Mutations at a nanobody interface with an ArsR family regulator

Binding this site on a bacterial ArsR family transcriptional regulator meant covering a largely helical surface of leucine and phenylalanine side chains while accommodating the charged residues among them. The binder was a 113-residue nanobody, numbered here sequentially rather than by an antibody scheme. All structures and binding outcomes were computed, not measured.

Target sequence: MNDQCCQIFHALGDKTRLKILELLKEKEICVTDICTHFDMTQPSISHHLDILKRAGLVSSEKRGREVYYTFKKDILVECCGKQFSVFDLALKPK

Starting nanobody: QVQLQESGGGLVQPGGSLRLSCAASGTDFIIIVMGWYRQAPGKERELVASILGSLLTKYAESVEGRFTISRDNVKNTLYLQMNSLKPEDTAMYYCRDEFSGSWGQGTQVTVSS

Computed backbone of the complex, before any changes:
């Protein structure tokens, strides 16, 4: 497993980060809207988003007063295909 | 170490539906990659569906469009919704933790008229 894949699986080992990615599966979402799905402070959510961003799983873009996050699914697909043969081909997002 | 327990199997008529569950215990870690397999009498165990978290899924061609794999991200619980069941879906169904290689004990699904 390469260093990028190690960072990815480390980032996926948390319930909050999995839920954040689930919310981002179909569309980009601003940090304010992400926070509405959790009983957590915005700094705590931002910490999780930073971990995901360092792993390459999300990207961010400032739009006015909001920061929008996008799930980088292709990175996850590539890593999973290399690590697990059960995922070595096509993705089917839910 | 990891303990997997399937449930929800049974006898159904063709065209019917069943929902299988796989509960995981014996670990505090999220079991991130899991799969459902099945084994019919006289055949080798085959992959039916796999999932990473709730993020990525894959299906065997024979069940695509009819079966849906899912999981609860808060619990280590894996599900398989089986619709439009056919006699050829008759098998013992097993869940597997793909990272550790651990198997459950299986649950029988029988589809007959």
């Amino acid at each position: 497993m390469n260093d990028q894949c190690c960072q990815i699986f480390h980032a996926l080992g948390d319930k909050t980060r999995l839920k954040i990615l689930e919310l981002l599966k179909e569309k980009e979402i601003c940090v304010t809207d992400i926070c509405t799905h959790f009983d957590m402070t915005q700094p705590s959510i931002s910490h999780h988003l930073d971990i995901l961003k360092r792993a390459g799983l999300v990207s961010s873009e400032k739009r006015g007063r909001e920061v929008y996050y996008t799930f980088k699914k292709d990175i996850l697909v590539e890593c999973c295909g290399k690590q697990f043969s059960v995922f070595d081909l096509a993705l089917k997002p839910k | 170490q990891v303990q997997l327990q399937e449930s929800g199997g049974g006898l159904v008529q063709p065209g019917g539906s069943l929902r299988l569950s796989c509960a995981a215990s014996g670990t505090d870690f999220i079991i991130i990659v899991m799969g459902w397999y099945r084994q019919a009498p006289g055949k080798e165990r085959e992959l039916v569906a796999s999932i990473l978290g709730s993020l990525l899924t894959k299906y065997a061609e024979s069940v695509e469009g009819r079966f849906t794999i899912s999981r609860d991200n808060v619990k280590n619980t894996l599900y398989l919704q089986m619709n439009s069941l056919k006699p050829e879906d008759t098998a013992m169904y097993y869940c597997r933790d793909e990272f550790s290689g651990s198997w459950g004990q299986g649950t029988q699904v029988t589809v007959s008229s």

Initially, CDR1 touched target residues including L12, L18 and F84, CDR2 lay against target L21, K25, L76, C80 and F87, and CDR3 met target F84 and V86. Each design was built on the incumbent, the best so far, and its mutations were carried forward only if it outranked that incumbent.

With F99M in CDR3, the binder was predicted to grip the target more tightly than the starting design. Methionine kept the contact with target F84, where a flexible chain may fit better than a rigid ring. Target L18 also exchanged binder I32 for N73 as a partner. This design became the incumbent.

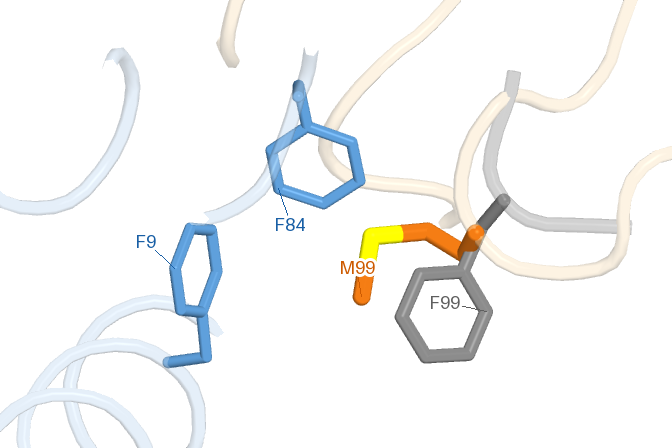
F99M beside target F9 and F84, with the old side chain gray, the new one orange and target residues blue. Here and below, any dashes link polar atoms that lie close in one sampled model; the text counts only contacts that most of the models share.

L52V in CDR2 left the modelled stability of the complex about unchanged. The shorter valine still met target L76, C80 and F87 but lost F9, and binder S50 lost its hydrogen bond to the target V86 backbone. Neither interaction appeared essential.

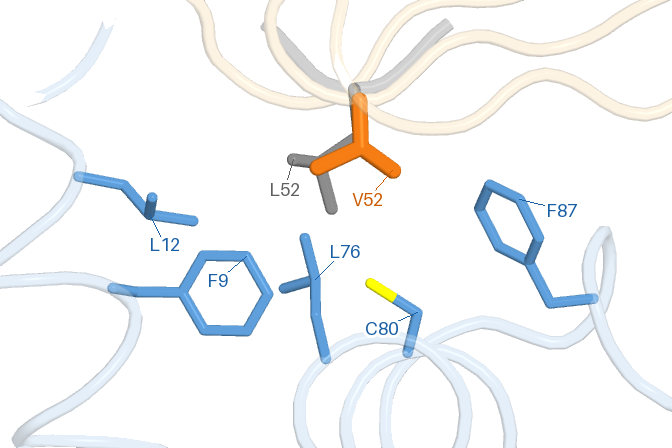
L52V among target F9, L76, C80 and F87.

With I32D in CDR1 and L52M, S54N and L56F in CDR2, predicted recognition deteriorated sharply. No reliable pose emerged. Placing a charge where isoleucine had touched target F9 and L12 was plausibly costly, but the four effects could not be separated.

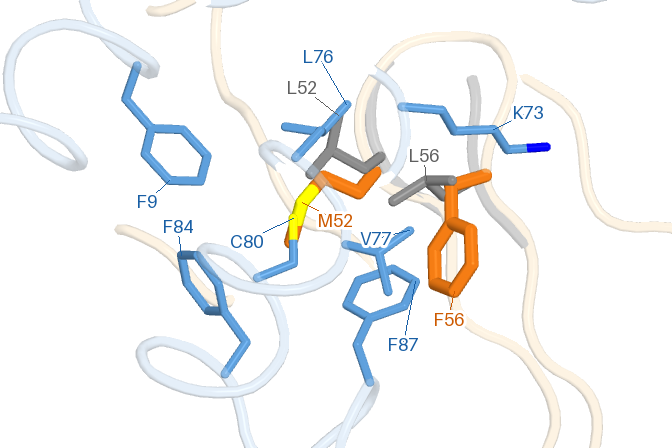
L52M and L56F laid onto the earlier pose, near target F9, L76, V77 and F87.

When K58Y was applied in CDR2, binding was expected to persist at about the same strength. Tyrosine retained the contact with target F87 and added L91, K92 and P93, yet the wider footprint brought no evident benefit.

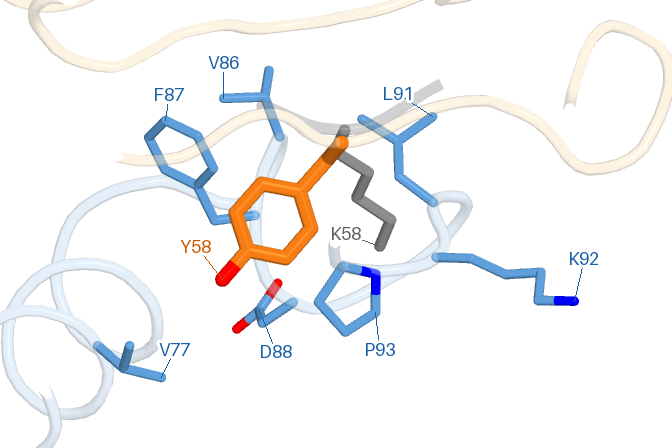
K58Y beside target F87, L91, K92 and P93.

The design carrying E98M in CDR3 was predicted to bind more loosely. Glutamate had rested against target F84 and V86, whereas methionine only grazed F87. The pose shifted, and binder L47 and S50 lost target V86. New contacts from binder Y37 to target D88 and binder M99 to target F9 apparently did not compensate.

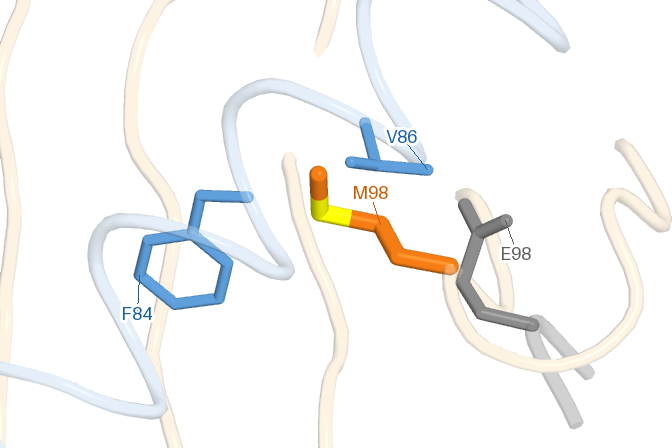
E98M near target F84 and V86.

Once S54K was made in CDR2, the modelled grip loosened. Lysine preserved the backbone hydrogen bond to target K25 and reached target E22, a seemingly favorable charge pairing. However, binder I30 lost target D14, and target L18 passed from binder N73 back to I32, suggesting that the longer chain disturbed nearby packing.

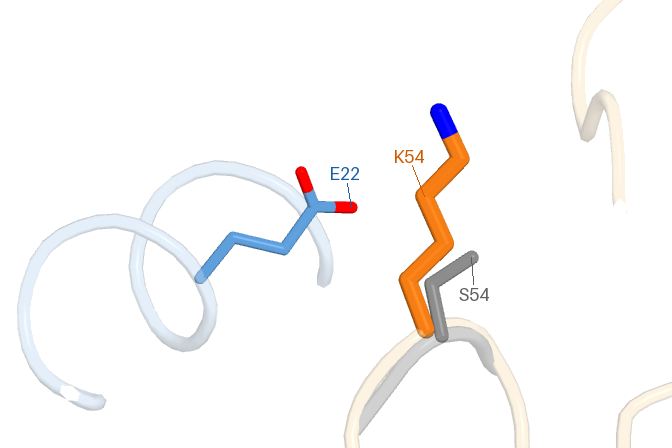
S54K beside target E22.

S50P in CDR2 made little difference to the computed stability of the complex. Proline gave up serine's hydrogen bond to the target V86 backbone, kept contact with V86 and F87, and added L91. New hydrogen bonds from binder K58 to the target F87 backbone and binder N73 to target E22 may have balanced the loss.

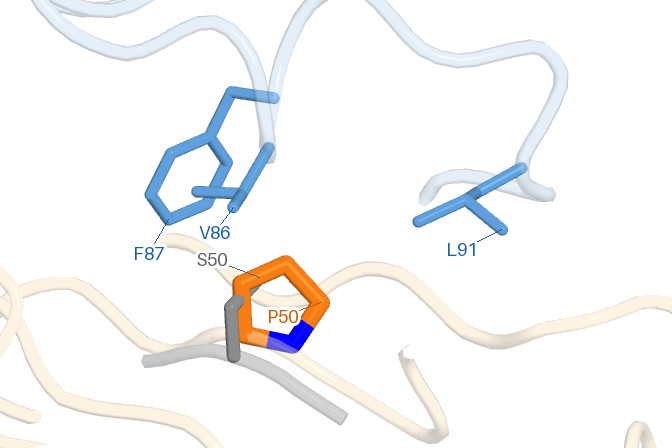
S50P beside target V86, F87 and L91.

With I30T in CDR1, recognition was predicted to deteriorate. Isoleucine had lain against target D14, K15 and L18, while threonine merely brushed that region, and binder N73 also lost target L18. Despite the nearby charges, the position seemed to need nonpolar bulk.

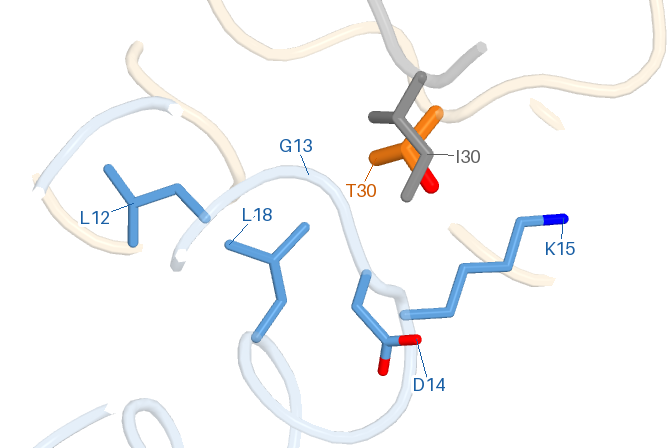
I30T near target D14, K15 and L18.

When L55P was applied in CDR2, modelled binding weakened greatly. Leucine had spanned target L21, E22, K25 and L76, and the variant could not be placed with confidence. Proline probably removed much of that packing and may also have distorted the loop.

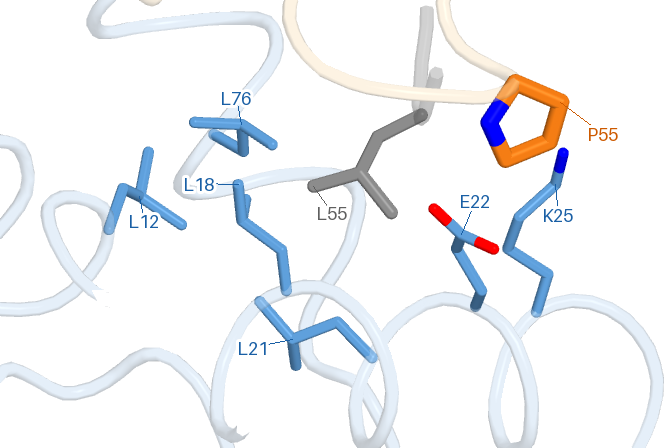
L55P laid onto the earlier pose, near target L21, E22, K25 and L76.

The design combining I31V and V33I in CDR1 with L52I and T57S in CDR2 was predicted to be a looser binder. Binder I33 and M99 gained target F9 as position 52 lost it, while V31 and S57 made no steady contact. Binder S50 lost target V86 and binder L55 lost target L76, which may explain the decline without implicating any one mutation.

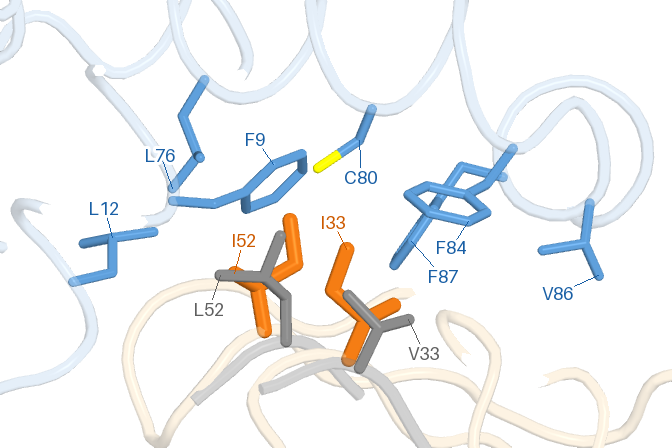
L52I and V33I among target F9, L76, C80, F84 and F87.

Once I32V was made in CDR1, the binder was expected to hold the target less tightly. Valine kept target L12 but no longer reached F9, and binder N73 lost target L18. The reach supplied by a single carbon appeared to matter here.

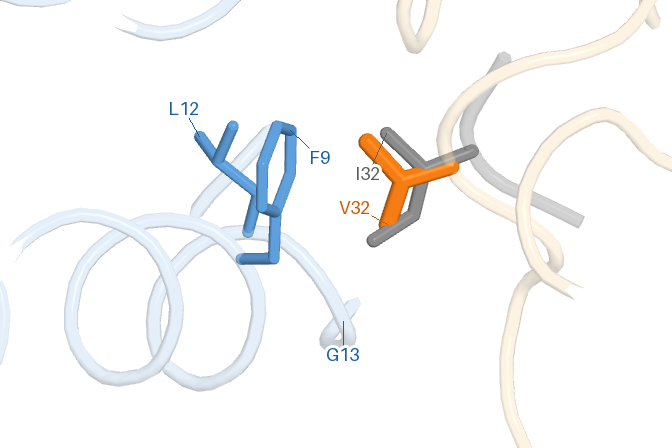
I32V beside target F9 and L12.

G53A in CDR2 left the complex about as stable as before in the prediction. Glycine had only skimmed target L18 and E22. The added methyl group settled against L18, perhaps too small a gain to register alone.

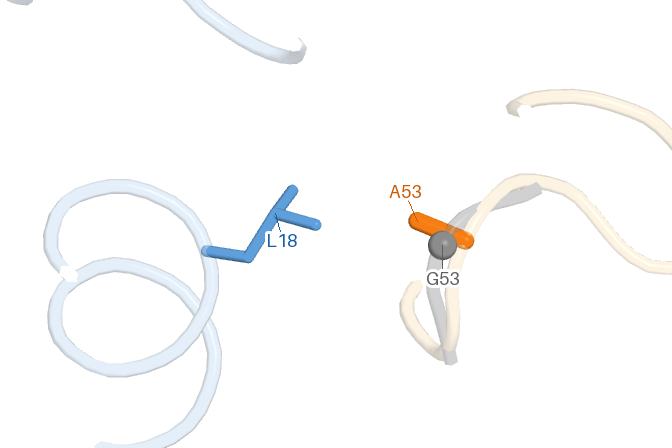
G53A beside target L18.

With I30N, S54E, L56F and E98W, spread over all three CDRs, computed recognition fell steeply, and no dependable pose was found. Asparagine removed nonpolar bulk beside target L18, glutamate may have repelled target E22, and the aromatic rings may have crowded the interface. Any of these could have contributed.

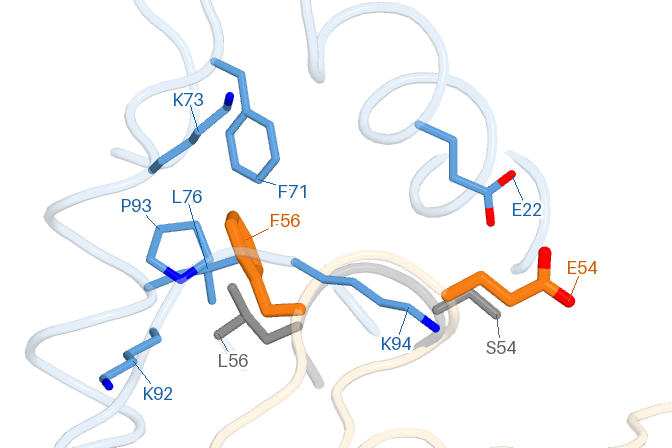
L56F and S54E near target E22, F71, K73 and L76.

When I32L in CDR1 was applied with S50F, L56M and K58V in CDR2, binding was predicted to weaken severely. The original residues had touched target F9, L12, L76, V86 and F87, among others, but their replacements could not be located reliably. Crowding by phenylalanine in the space serine had occupied was one possible cause.

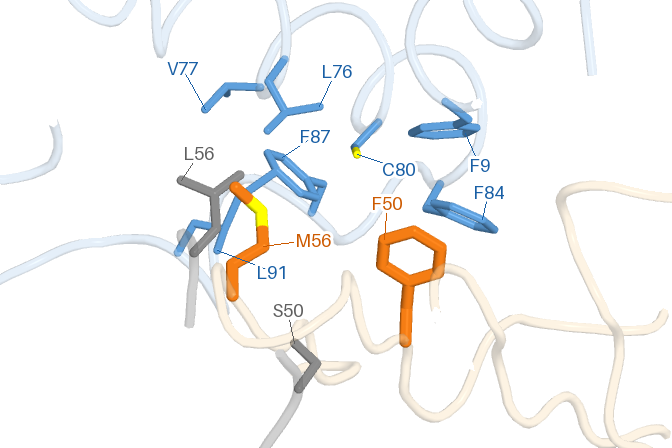
L56M and S50F near target L76, V77, F84 and F87.

The design joining V33I in CDR1 to L52V, G53A and K58Y in CDR2 was predicted to bind more tightly. Binder I33 added target F9 to F84 and F87, while V52 withdrew from target F9 and F87. Binder A53 met target L18, and Y58 only grazed target V77. Binder S50 lost its hydrogen bond, and E98 lost target F84. The CDR2 mutations had each been neutral alone, so growth at 33 may have complemented shrinkage at 52, although V33I was never tested singly. All four entered the incumbent.

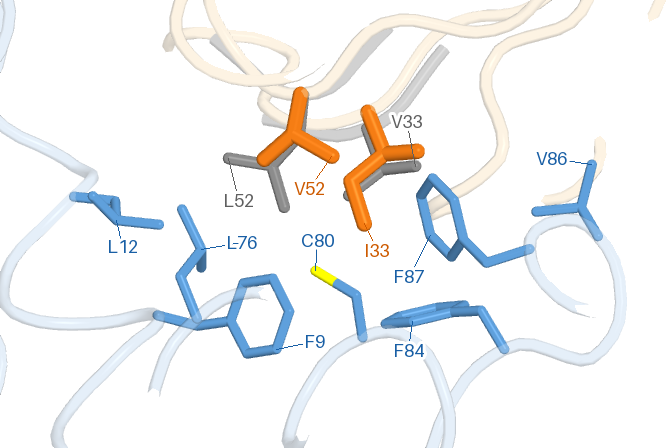
L52V and V33I among target F9, L76, C80, F84 and F87.

Once L56V was made in CDR2, the predicted grip slackened. Valine still touched target K73, L76 and V77, but the pose shifted. The binder gained contacts with target L91 and K94 while its M99 lost target F84, suggesting that the shorter chain kept its partners at the expense of fit elsewhere.

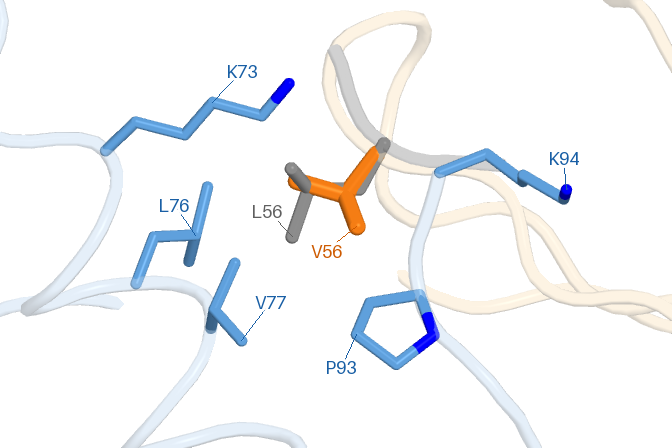
L56V beside target K73, L76 and V77.

A53P in CDR2 strongly destabilized the modelled complex. Alanine had rested on target L18, and the variant yielded no trustworthy pose. Since both glycine and alanine were tolerated, proline's ring probably conflicted with the loop's shape or the available space.

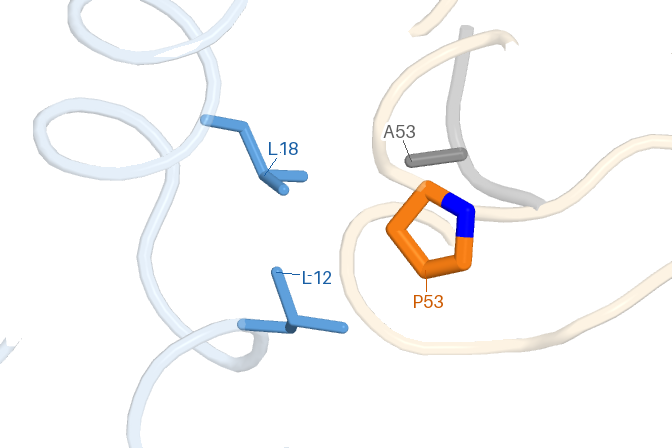
A53P laid onto the earlier pose, near target L12 and L18.

With S50P made on the current incumbent, recognition was predicted to improve. Serine by then made only glancing contact with target V86 and F87, whereas proline packed against both, and binder I30 gained target G13. The earlier loss of serine's hydrogen bond may explain why this previously neutral mutation now helped. It was carried forward.

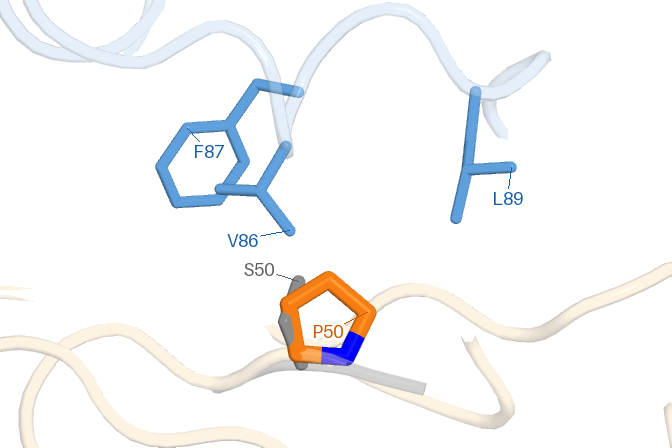
S50P beside target V86, F87 and L89.

When L55Y was applied in CDR2, computed binding weakened drastically. No credible pose remained to show the new contacts. Tyrosine was presumably too large or rigid for leucine's place among target L21, E22, K25 and L76.

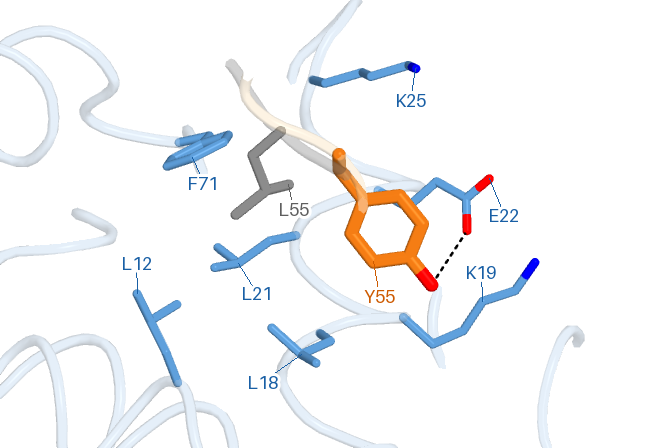
L55Y near target L18, L21, E22 and K25.

The best design overall carried V33I, S50P, L52V, G53A, K58Y and F99M. Its predicted binding was far better than that of the starting nanobody, and its interface was modelled with moderate confidence.

Final nanobody: QVQLQESGGGLVQPGGSLRLSCAASGTDFIIIIMGWYRQAPGKERELVAPIVASLLTYYAESVEGRFTISRDNVKNTLYLQMNSLKPEDTAMYYCRDEMSGSWGQGTQVTVSS

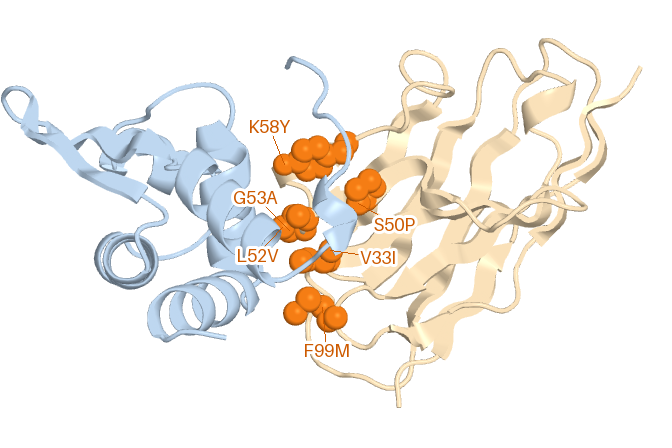
The final complex, with the target pale blue, the binder pale orange and side chains that differ from the start as orange spheres.

Overall, the predictions favored closely sized aliphatic side chains in CDR1 and CDR2. Isoleucine suited binder position 30 against target D14 and L18, position 32 against F9 and L12, and position 33 against F9, F84 and F87, the last in combination with valine at binder 52. Leucines at binder 55 and 56 covered target L21, L76 and V77. Small residues suited binder 53 and 54, and proline helped at 50 once serine's hydrogen bond was gone. In CDR3, glutamate at 98 and methionine at 99 were preferred beside target V86 and F84.

The predictions argued against shortening binder positions 30, 32 or 56, and against proline at 53 or 55, tyrosine at 55, lysine at 54 and methionine at 98. Extra contacts alone, as at binder 58, did not ensure a gain, while mutations that were neutral in one setting were worth revisiting after their neighbors had changed.